User: The target is a beta-xylanase from Agaricomycetes, possibly a single domain of it: MSSWFAFSFLLGNALTAWASPLARQLPTSPFETLRAAAAPRYFGAALGVPHLLNFTHDPLFDVTAVLQFNGATPENEMKWAYIEPERNQFNFTGGDIVAAFSAANDYVLRGHNLVWYQELAPWVETLTGEDLWNATVNHITTVMTHYKESFNIYAWDVVNEAFNDNGTYRENVWYTQLGPDYIPNAYAVARSVNTPSKLYINDYNTEGINNKSDALLAVVQSMKAHNLVDGVGFQCHFFVGELPPDLEQNFARFVAAGVEIAVTELDIRMNLPPSQADIEQQARDYATVVNACKAQGAACVGITTWGITDLYSWIPSTYPGEGYALLFDDNYVPHPAFNATIQALLA

The starting design is an 86-residue minibinder: MTREEIMDMIFDLKERTQGLGEEERRELYAEFVERILEDEDDEEIFLELISEFIRRDRSDFYTELFAAYREVKEARYEGRRRRRRR

Computed backbone of the complex, before any changes:
Amino acid sequence: MSSWFAFSFLLGNALTAWASPLARQLPTSPFETLRAAAAPRYFGAALGVPHLLNFTHDPLFDVTAVLQFNGATPENEMKWAYIEPERNQFNFTGGDIVAAFSAANDYVLRGHNLVWYQELAPWVETLTGEDLWNATVNHITTVMTHYKESFNIYAWDVVNEAFNDNGTYRENVWYTQLGPDYIPNAYAVARSVNTPSKLYINDYNTEGINNKSDALLAVVQSMKAHNLVDGVGFQCHFFVGELPPDLEQNFARFVAAGVEIAVTELDIRMNLPPSQADIEQQARDYATVVNACKAQGAACVGITTWGITDLYSWIPSTYPGEGYALLFDDNYVPHPAFNATIQALLA
Amino acid sequence: MTREEIMDMIFDLKERTQGLGEEERRELYAEFVERILEDEDDEEIFLELISEFIRRDRSDFYTELFAAYREVKEARYEGRRRRRRR
């Protein structure tokens, strides 16, 4: 039964935590958290409302969120299909839950996202020309105004995933109906709402120097010249051992264009069952991402992982046979990558 | 406060709430949480302890205590939000 040492949780009621007096000498700096180690940058996680509200069955989601993180991105609840499921009928319930949780816990909140071809309400895809544009203006304006008045959004992902891997524009409904100017025009609309939020453009496969990141950089430079964009989000969905070798150099190119950057959706997946070699490589890869951000000084404002626990990660359903991608396992036990991340943040 | 002092307070609270009705427990939880929130270091220690306790022992007490923590944090935010609304 309990002594101070039995506080490592071999407890029943008869094992009360009576430690010897000598065992009560506690370290002065015992525990490092992601949020503390990252300061003054934020360290965030994607948060889903179903998990935030499932406290009676899984209390460790909220506990781990509050203990380890100080940034949030709604996993789904601010996407078009969730927020405007029918034209001009807005449902802010889910987004407001994430925003309230963030405000109560002094989180940096990222709004994600306003214009994206996935998770799009089907009625949008039936619109053409000016009608599509008017619906888009109404969506951006209404959503940003709601959060301007009620909560504090640090940054909005205004346009998400605008490019193909070869550097051409993705042929989504906005591109097809309106042409490539839909991008800067969306930022002009977002700017006109006049909120304190930073305006981000967010994408994947843009973390290294390639045709896609070159195309993104050109659009970012053009929009920055007209004061339309403030930041670039690098999703950082990686497979273990396959980080771009020029990650830091590419981040520096965007910072040189006059924008801030963030790592917005970090996870580093591997084949299951995990091998020791892959686990060790993942730890190095997480540290590499952290170091690439830190190399940009204050211009890299934060790092967000796409979830807290492997239990709820999108990876296993999206990439069958892969997983182990986040910093905490199904039981909220930190992976070796957690310690590597902490050490890189503190260095 | 030290980690051991906060741990002792949590165990004392557990003993004091045994056999009480829900409303009486919630009152004691709220008093404890308000005290912990007076100092950011104490809050951090509490979160470390409650995380470990819940992981190792899913008893209703630790879950209820953390639920009270969430309620107090939300109430403090709502108070700030109402004062800032214009």

Where does it sit on the target?

Expert: Binder helices 3 and 4 cover a largely hydrophobic surface formed by target F55, P59, L60, V63, V66 and L67. Helix 4 continues toward target A103, A104 and F151, while binder R3 and E48 reach target L26 and F31, respectively. All structures here are modelled, and every outcome is a prediction drawn from them, not a measurement.

User: Call the best design so far the parent. What does S51->Y do as a first step?

Expert: It brings a large predicted gain and is carried forward. In helix 3, the small serine only grazes target L60, V63 and L67. Tyrosine rests against these residues and hydrogen-bonds to the backbone of target Y332, and the binder shifts its pose. The ring probably fills an underused hydrophobic space while its hydroxyl finds a polar partner.

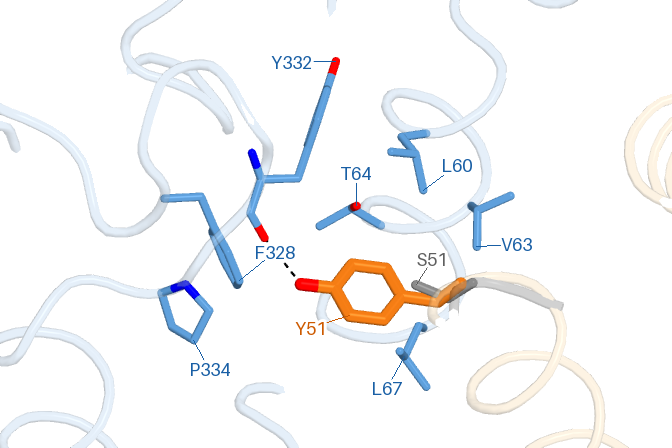
S51->Y is shown with the old side chain gray, the new one orange, and target residues including L60, V63, L67 and Y332 blue. In every panel, a dashed line is a polar contact in that particular model; the description keeps to bonds found in a majority of the models.

User: What about K73->S/R81->N?

Expert: This pair is expected to hurt badly, so the parent stays. In helix 4, binder K73 lies against target N105, and binder R81 brushes target S150. The variant cannot be placed reliably, leaving no new contacts to compare. The shorter side chains may fail to reach the target, but neither edit can be blamed alone.

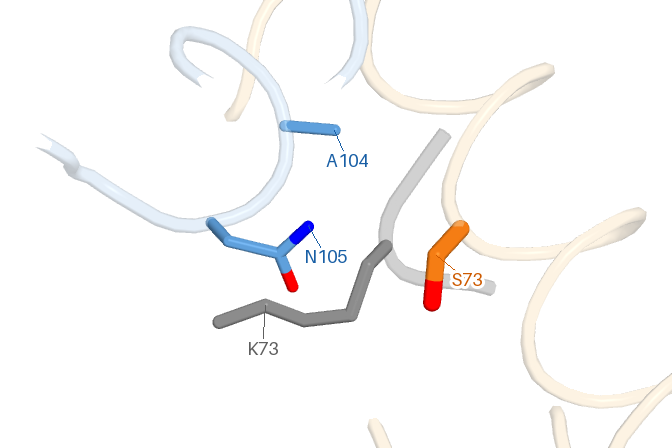
K73->S is shown beside target A104 and N105.

User: How does L47->F fare?

Expert: It gives a large predicted loss and is dropped. The helix 3 leucine nestles against target V66 and L67, whereas the phenylalanine variant has no dependable pose. Both side chains are hydrophobic, so the likely problem is shape: a rigid, bulky ring may not fit here.

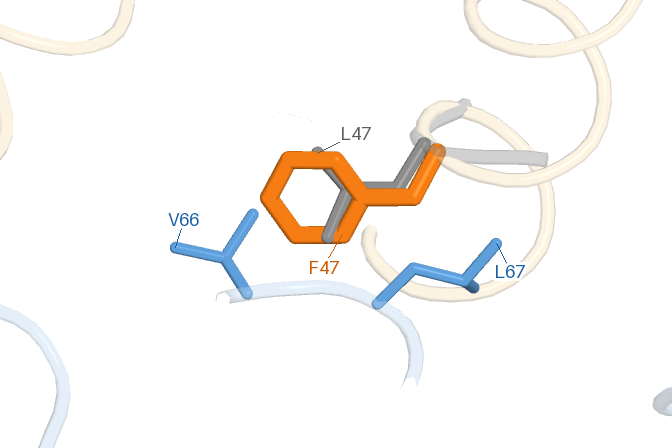
L47->F is shown near target V66 and L67, with the variant laid onto the parent's pose.

User: And R3->W/R82->Q?

Expert: That is a predicted gain, and both edits enter the parent. In helix 1, arginine only skims target L26 and P27. Tryptophan lies along target P27, T28, S29 and P30 and hydrogen-bonds to the P27 backbone. The pose shifts, bringing binder M7 against target A23 and binder E52 against target F31, whose backbone now bonds with binder E48.

Binder position 82 has no steady contact either way. Since aromatic rings pair well with prolines, tryptophan is the likelier contributor, though it is not tested alone.

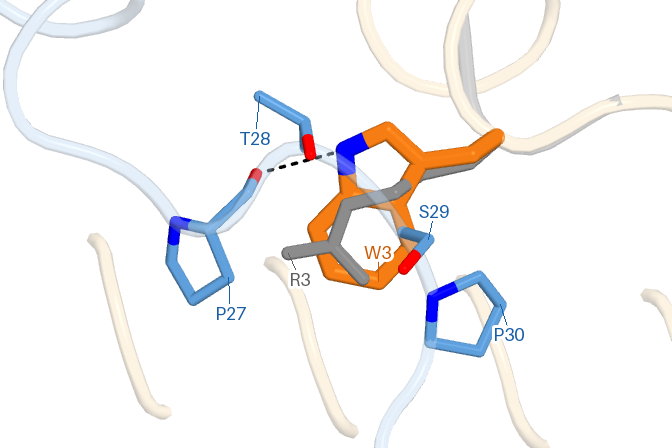
R3->W is shown along target P27 to P30, with the old binder laid onto the new pose.

User: What happens with E5->L/R16->H?

Expert: The prediction is about the same, and the parent is kept. Within helix 1, position 5 makes no lasting contact before or after, while position 16 gains one with target W4. Binder E31 also meets target F5. These additions near the target's N-terminus seem to count for little.

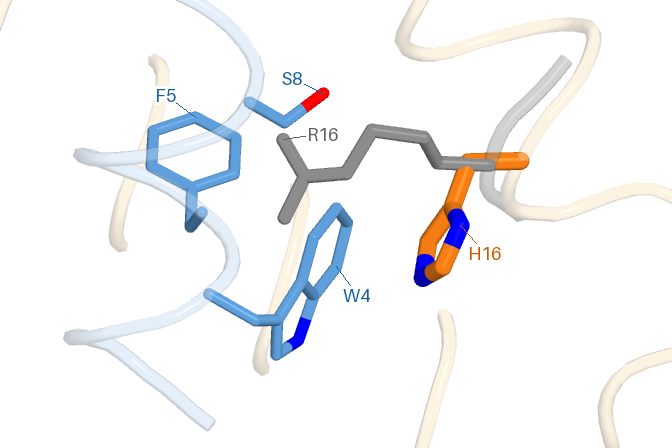
R16->H is shown with target W4, F5 and S8.

User: What does E48->Q/T63->I/R70->L do?

Expert: It is expected to help, and becomes the parent. In helix 3, glutamine keeps glutamate's contacts with target P30 and F31, including the backbone hydrogen bond, but leaves target L67. In helix 4, isoleucine adds target F55 to threonine's contact with P59. Leucine gives up arginine's salt bridge with target D62, yet touches D62, F55 and now F101.

Elsewhere, binder E44 forms a salt bridge with target R35, and binder R58 meets target P59. More hydrophobic cover around target F55 is a plausible reason for the gain, but the credit belongs to the set.

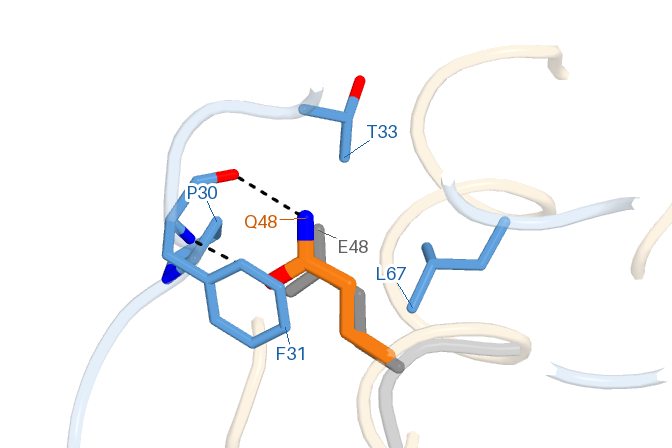
E48->Q is shown with target P30, F31, T33 and L67.

User: How about W3->Y?

Expert: It comes out level in the prediction, so tryptophan stays. Tyrosine still covers target P27, T28 and P30, without the S29 contact or the backbone hydrogen bond. Binder E44 also loses its salt bridge, and binder R56 its contact with target Q25. An aromatic face on this loop may matter more than those interactions.

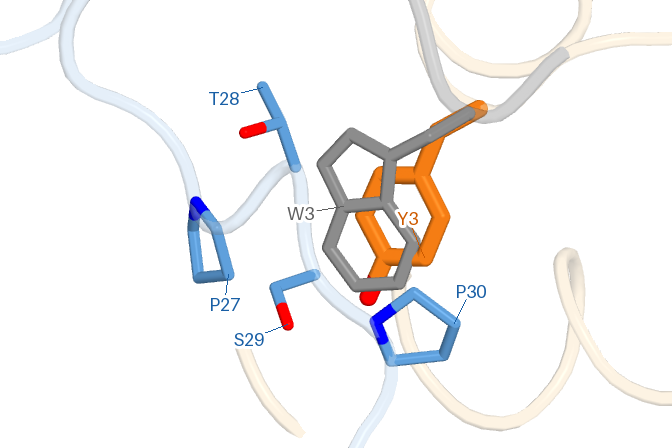
W3->Y is shown against target P27, T28, S29 and P30.

User: What comes of F66->M/Y77->W?

Expert: A predicted gain follows, and both helix 4 edits are kept. Methionine retains target F55 and V63 but loses phenylalanine's contacts with D62 and V66. Tryptophan extends tyrosine's footprint on target A103 and A104 to A100 and F151. Binder E44 loses its salt bridge, and binder L70 parts from target F101. The broader ring may suit the shallow surface that alanines offer, although this step does not separate the edits.

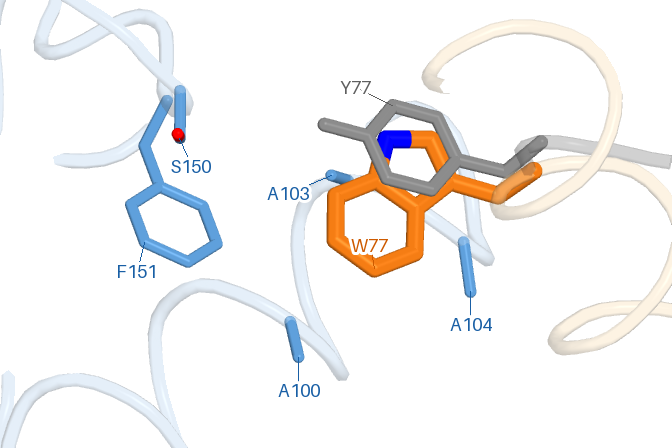
Y77->W is shown with target A100, A103, A104 and F151.

User: And S59->E?

Expert: No real change is predicted, so it is left out. Neither side chain in this binder loop holds a contact with the target, which may be why the added charge is tolerated.

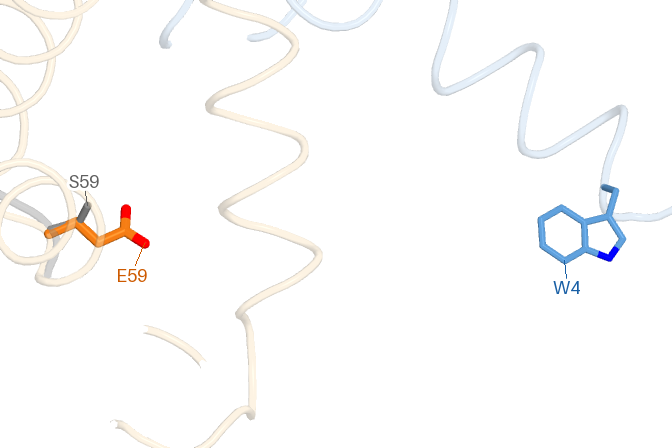
S59->E is shown with target W4.

User: What does D8->W/W77->F give?

Expert: It gives a predicted loss, and the parent stands. Binder position 8, in helix 1, has no stable contact in either form. Phenylalanine at 77 keeps target A103, A104 and F151 but misses A100. The smaller ring or a tryptophan without a target partner could be responsible; this step cannot tell which.

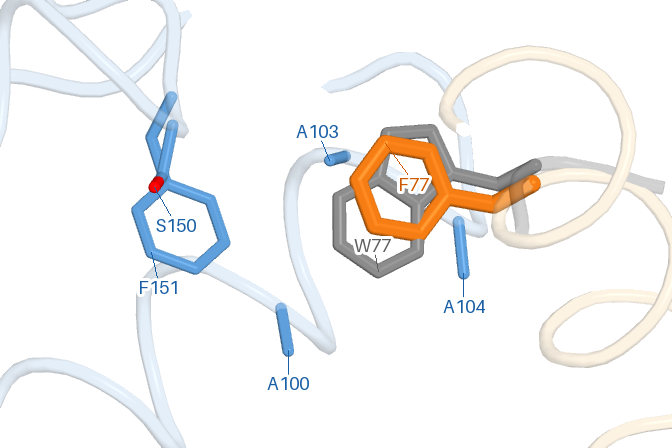
W77->F is shown near target A100, A103, A104 and F151.

User: How does R58->Y/R81->Q compare?

Expert: The pair is predicted to be neutral and is not adopted. In the binder loop, tyrosine stays against target P59 but lacks arginine's hydrogen bond to the target H57 backbone. At binder position 81, a hydrogen bond to target S150 fades to a glancing touch. Neither bond appears essential.

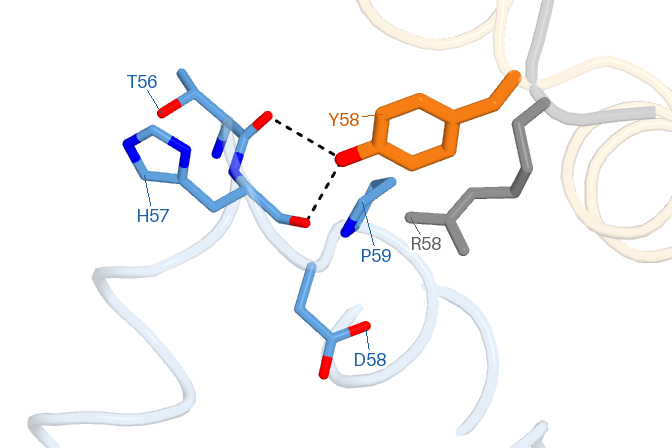
R58->Y is shown beside target T56, H57, D58 and P59.

User: What about K14->G/E52->L?

Expert: Predicted binding holds steady, and the parent remains. Glycine in helix 1 loses lysine's faint contact with target F5. Although the pose shifts, leucine in helix 3 meets target L26, P27 and F31, as glutamate does. This suggests the patch mainly uses the side chain's carbon portion and does not require a negative charge.

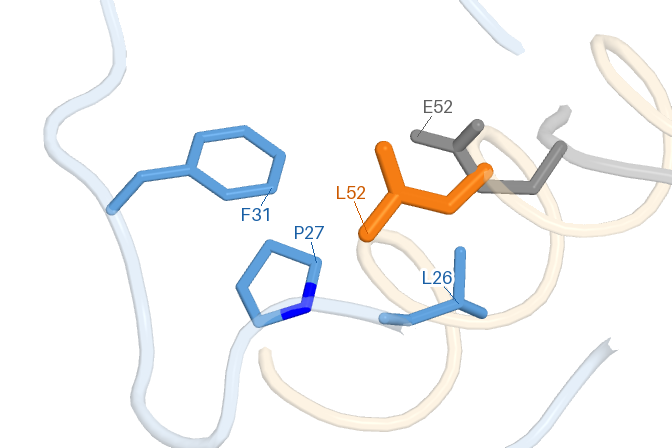
E52->L is shown with target L26, P27 and F31.

User: And E4->Q/D60->E?

Expert: These are expected to make little difference, and neither is kept. The positions, in helices 1 and 4, lack steady target contacts before and after. Binder Y51 loses its contact with target F31 at no evident cost.

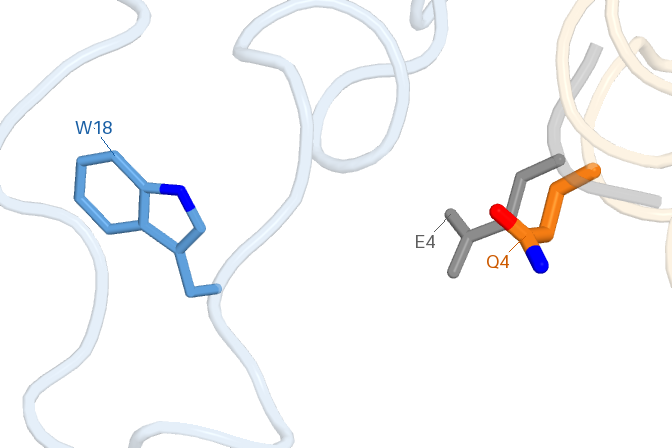
E4->Q is shown with target W18.

User: What happens with I45->M/W77->F?

Expert: The prediction roughly matches the parent, which stays. Methionine in helix 3 touches target P30 as isoleucine does, and binder M7 picks up target L26. This time phenylalanine keeps all of tryptophan's partners, including target A100. It therefore seems acceptable at 77, and the earlier loss may owe more to D8->W or to that combination.

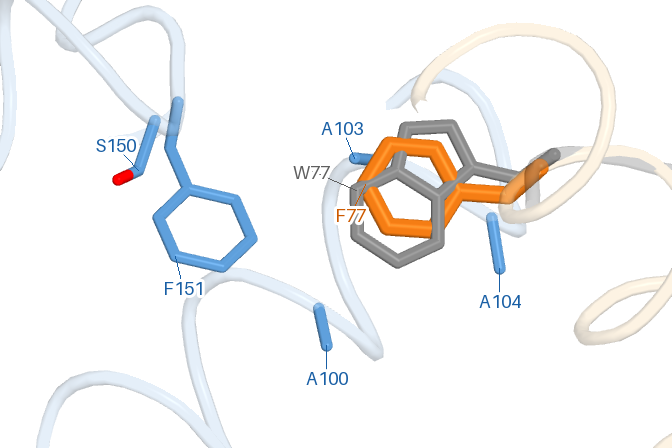
W77->F is shown with target A100, A103, A104, S150 and F151.

User: What does E52->R do?

Expert: It is expected to hurt and is discarded. Arginine keeps target P27 and F31 and hydrogen-bonds to the S29 backbone, but both it and binder R56 lose target L26. Meanwhile, binder M7 and F11 reach target L26, and binder F53 reaches target P27. These mixed changes do not clearly explain the loss. Since glutamate and leucine both seem tolerated, a long, positive side chain near binder R55 and R56 may be the trouble.

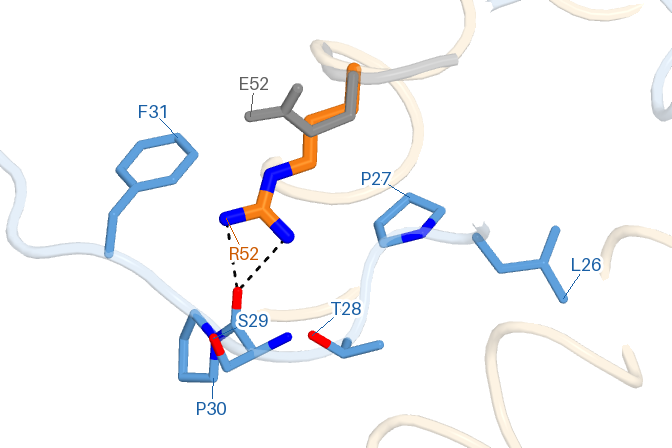
E52->R is shown along target L26 to F31.

User: Which design comes out best overall?

Expert: The one carrying R3->W/E48->Q/S51->Y/T63->I/F66->M/R70->L/Y77->W/R82->Q, a large predicted gain over the start with a confidently modelled interface: MTWEEIMDMIFDLKERTQGLGEEERRELYAEFVERILEDEDDEEIFLQLIYEFIRRDRSDFYIELMAAYLEVKEARWEGRRQRRRR

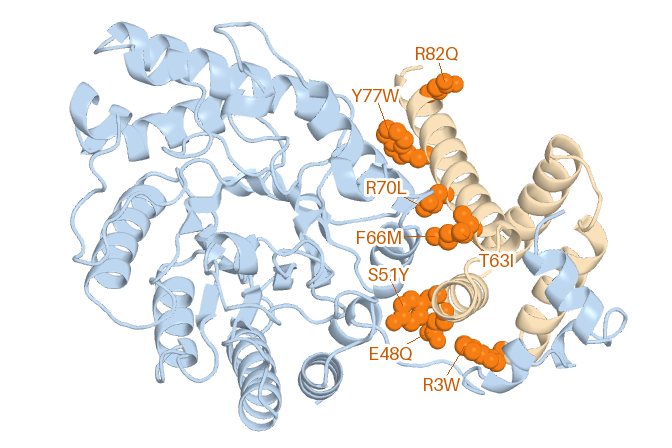
The final complex is shown with the target pale blue, the binder pale orange, and side chains that differ from the start as orange spheres.

User: So what does this target want from a binder?

Expert: The predictions favor well-fitted hydrophobic contact, with aromatic rings at the centre and both ends. The clearest case is binder Y51, against target V63 and L67 and bonded to the Y332 backbone. Beside it, leucine at binder position 47 suits target V66 and L67. Tryptophan or tyrosine at binder position 3 covers the target loop from P27 to P30, and tryptophan, or perhaps phenylalanine, at 77 covers target A100, A103, A104 and F151.

Nonpolar binder I63, M66 and L70 surround target F55, and binder Q48 bonds to the target F31 backbone, though these are supported only as parts of grouped edits.

The predictions argue against phenylalanine at binder position 47, arginine at 52, shortening K73 and R81 together, and pairing D8->W with W77->F. Polar swaps away from the interface are expected to change little.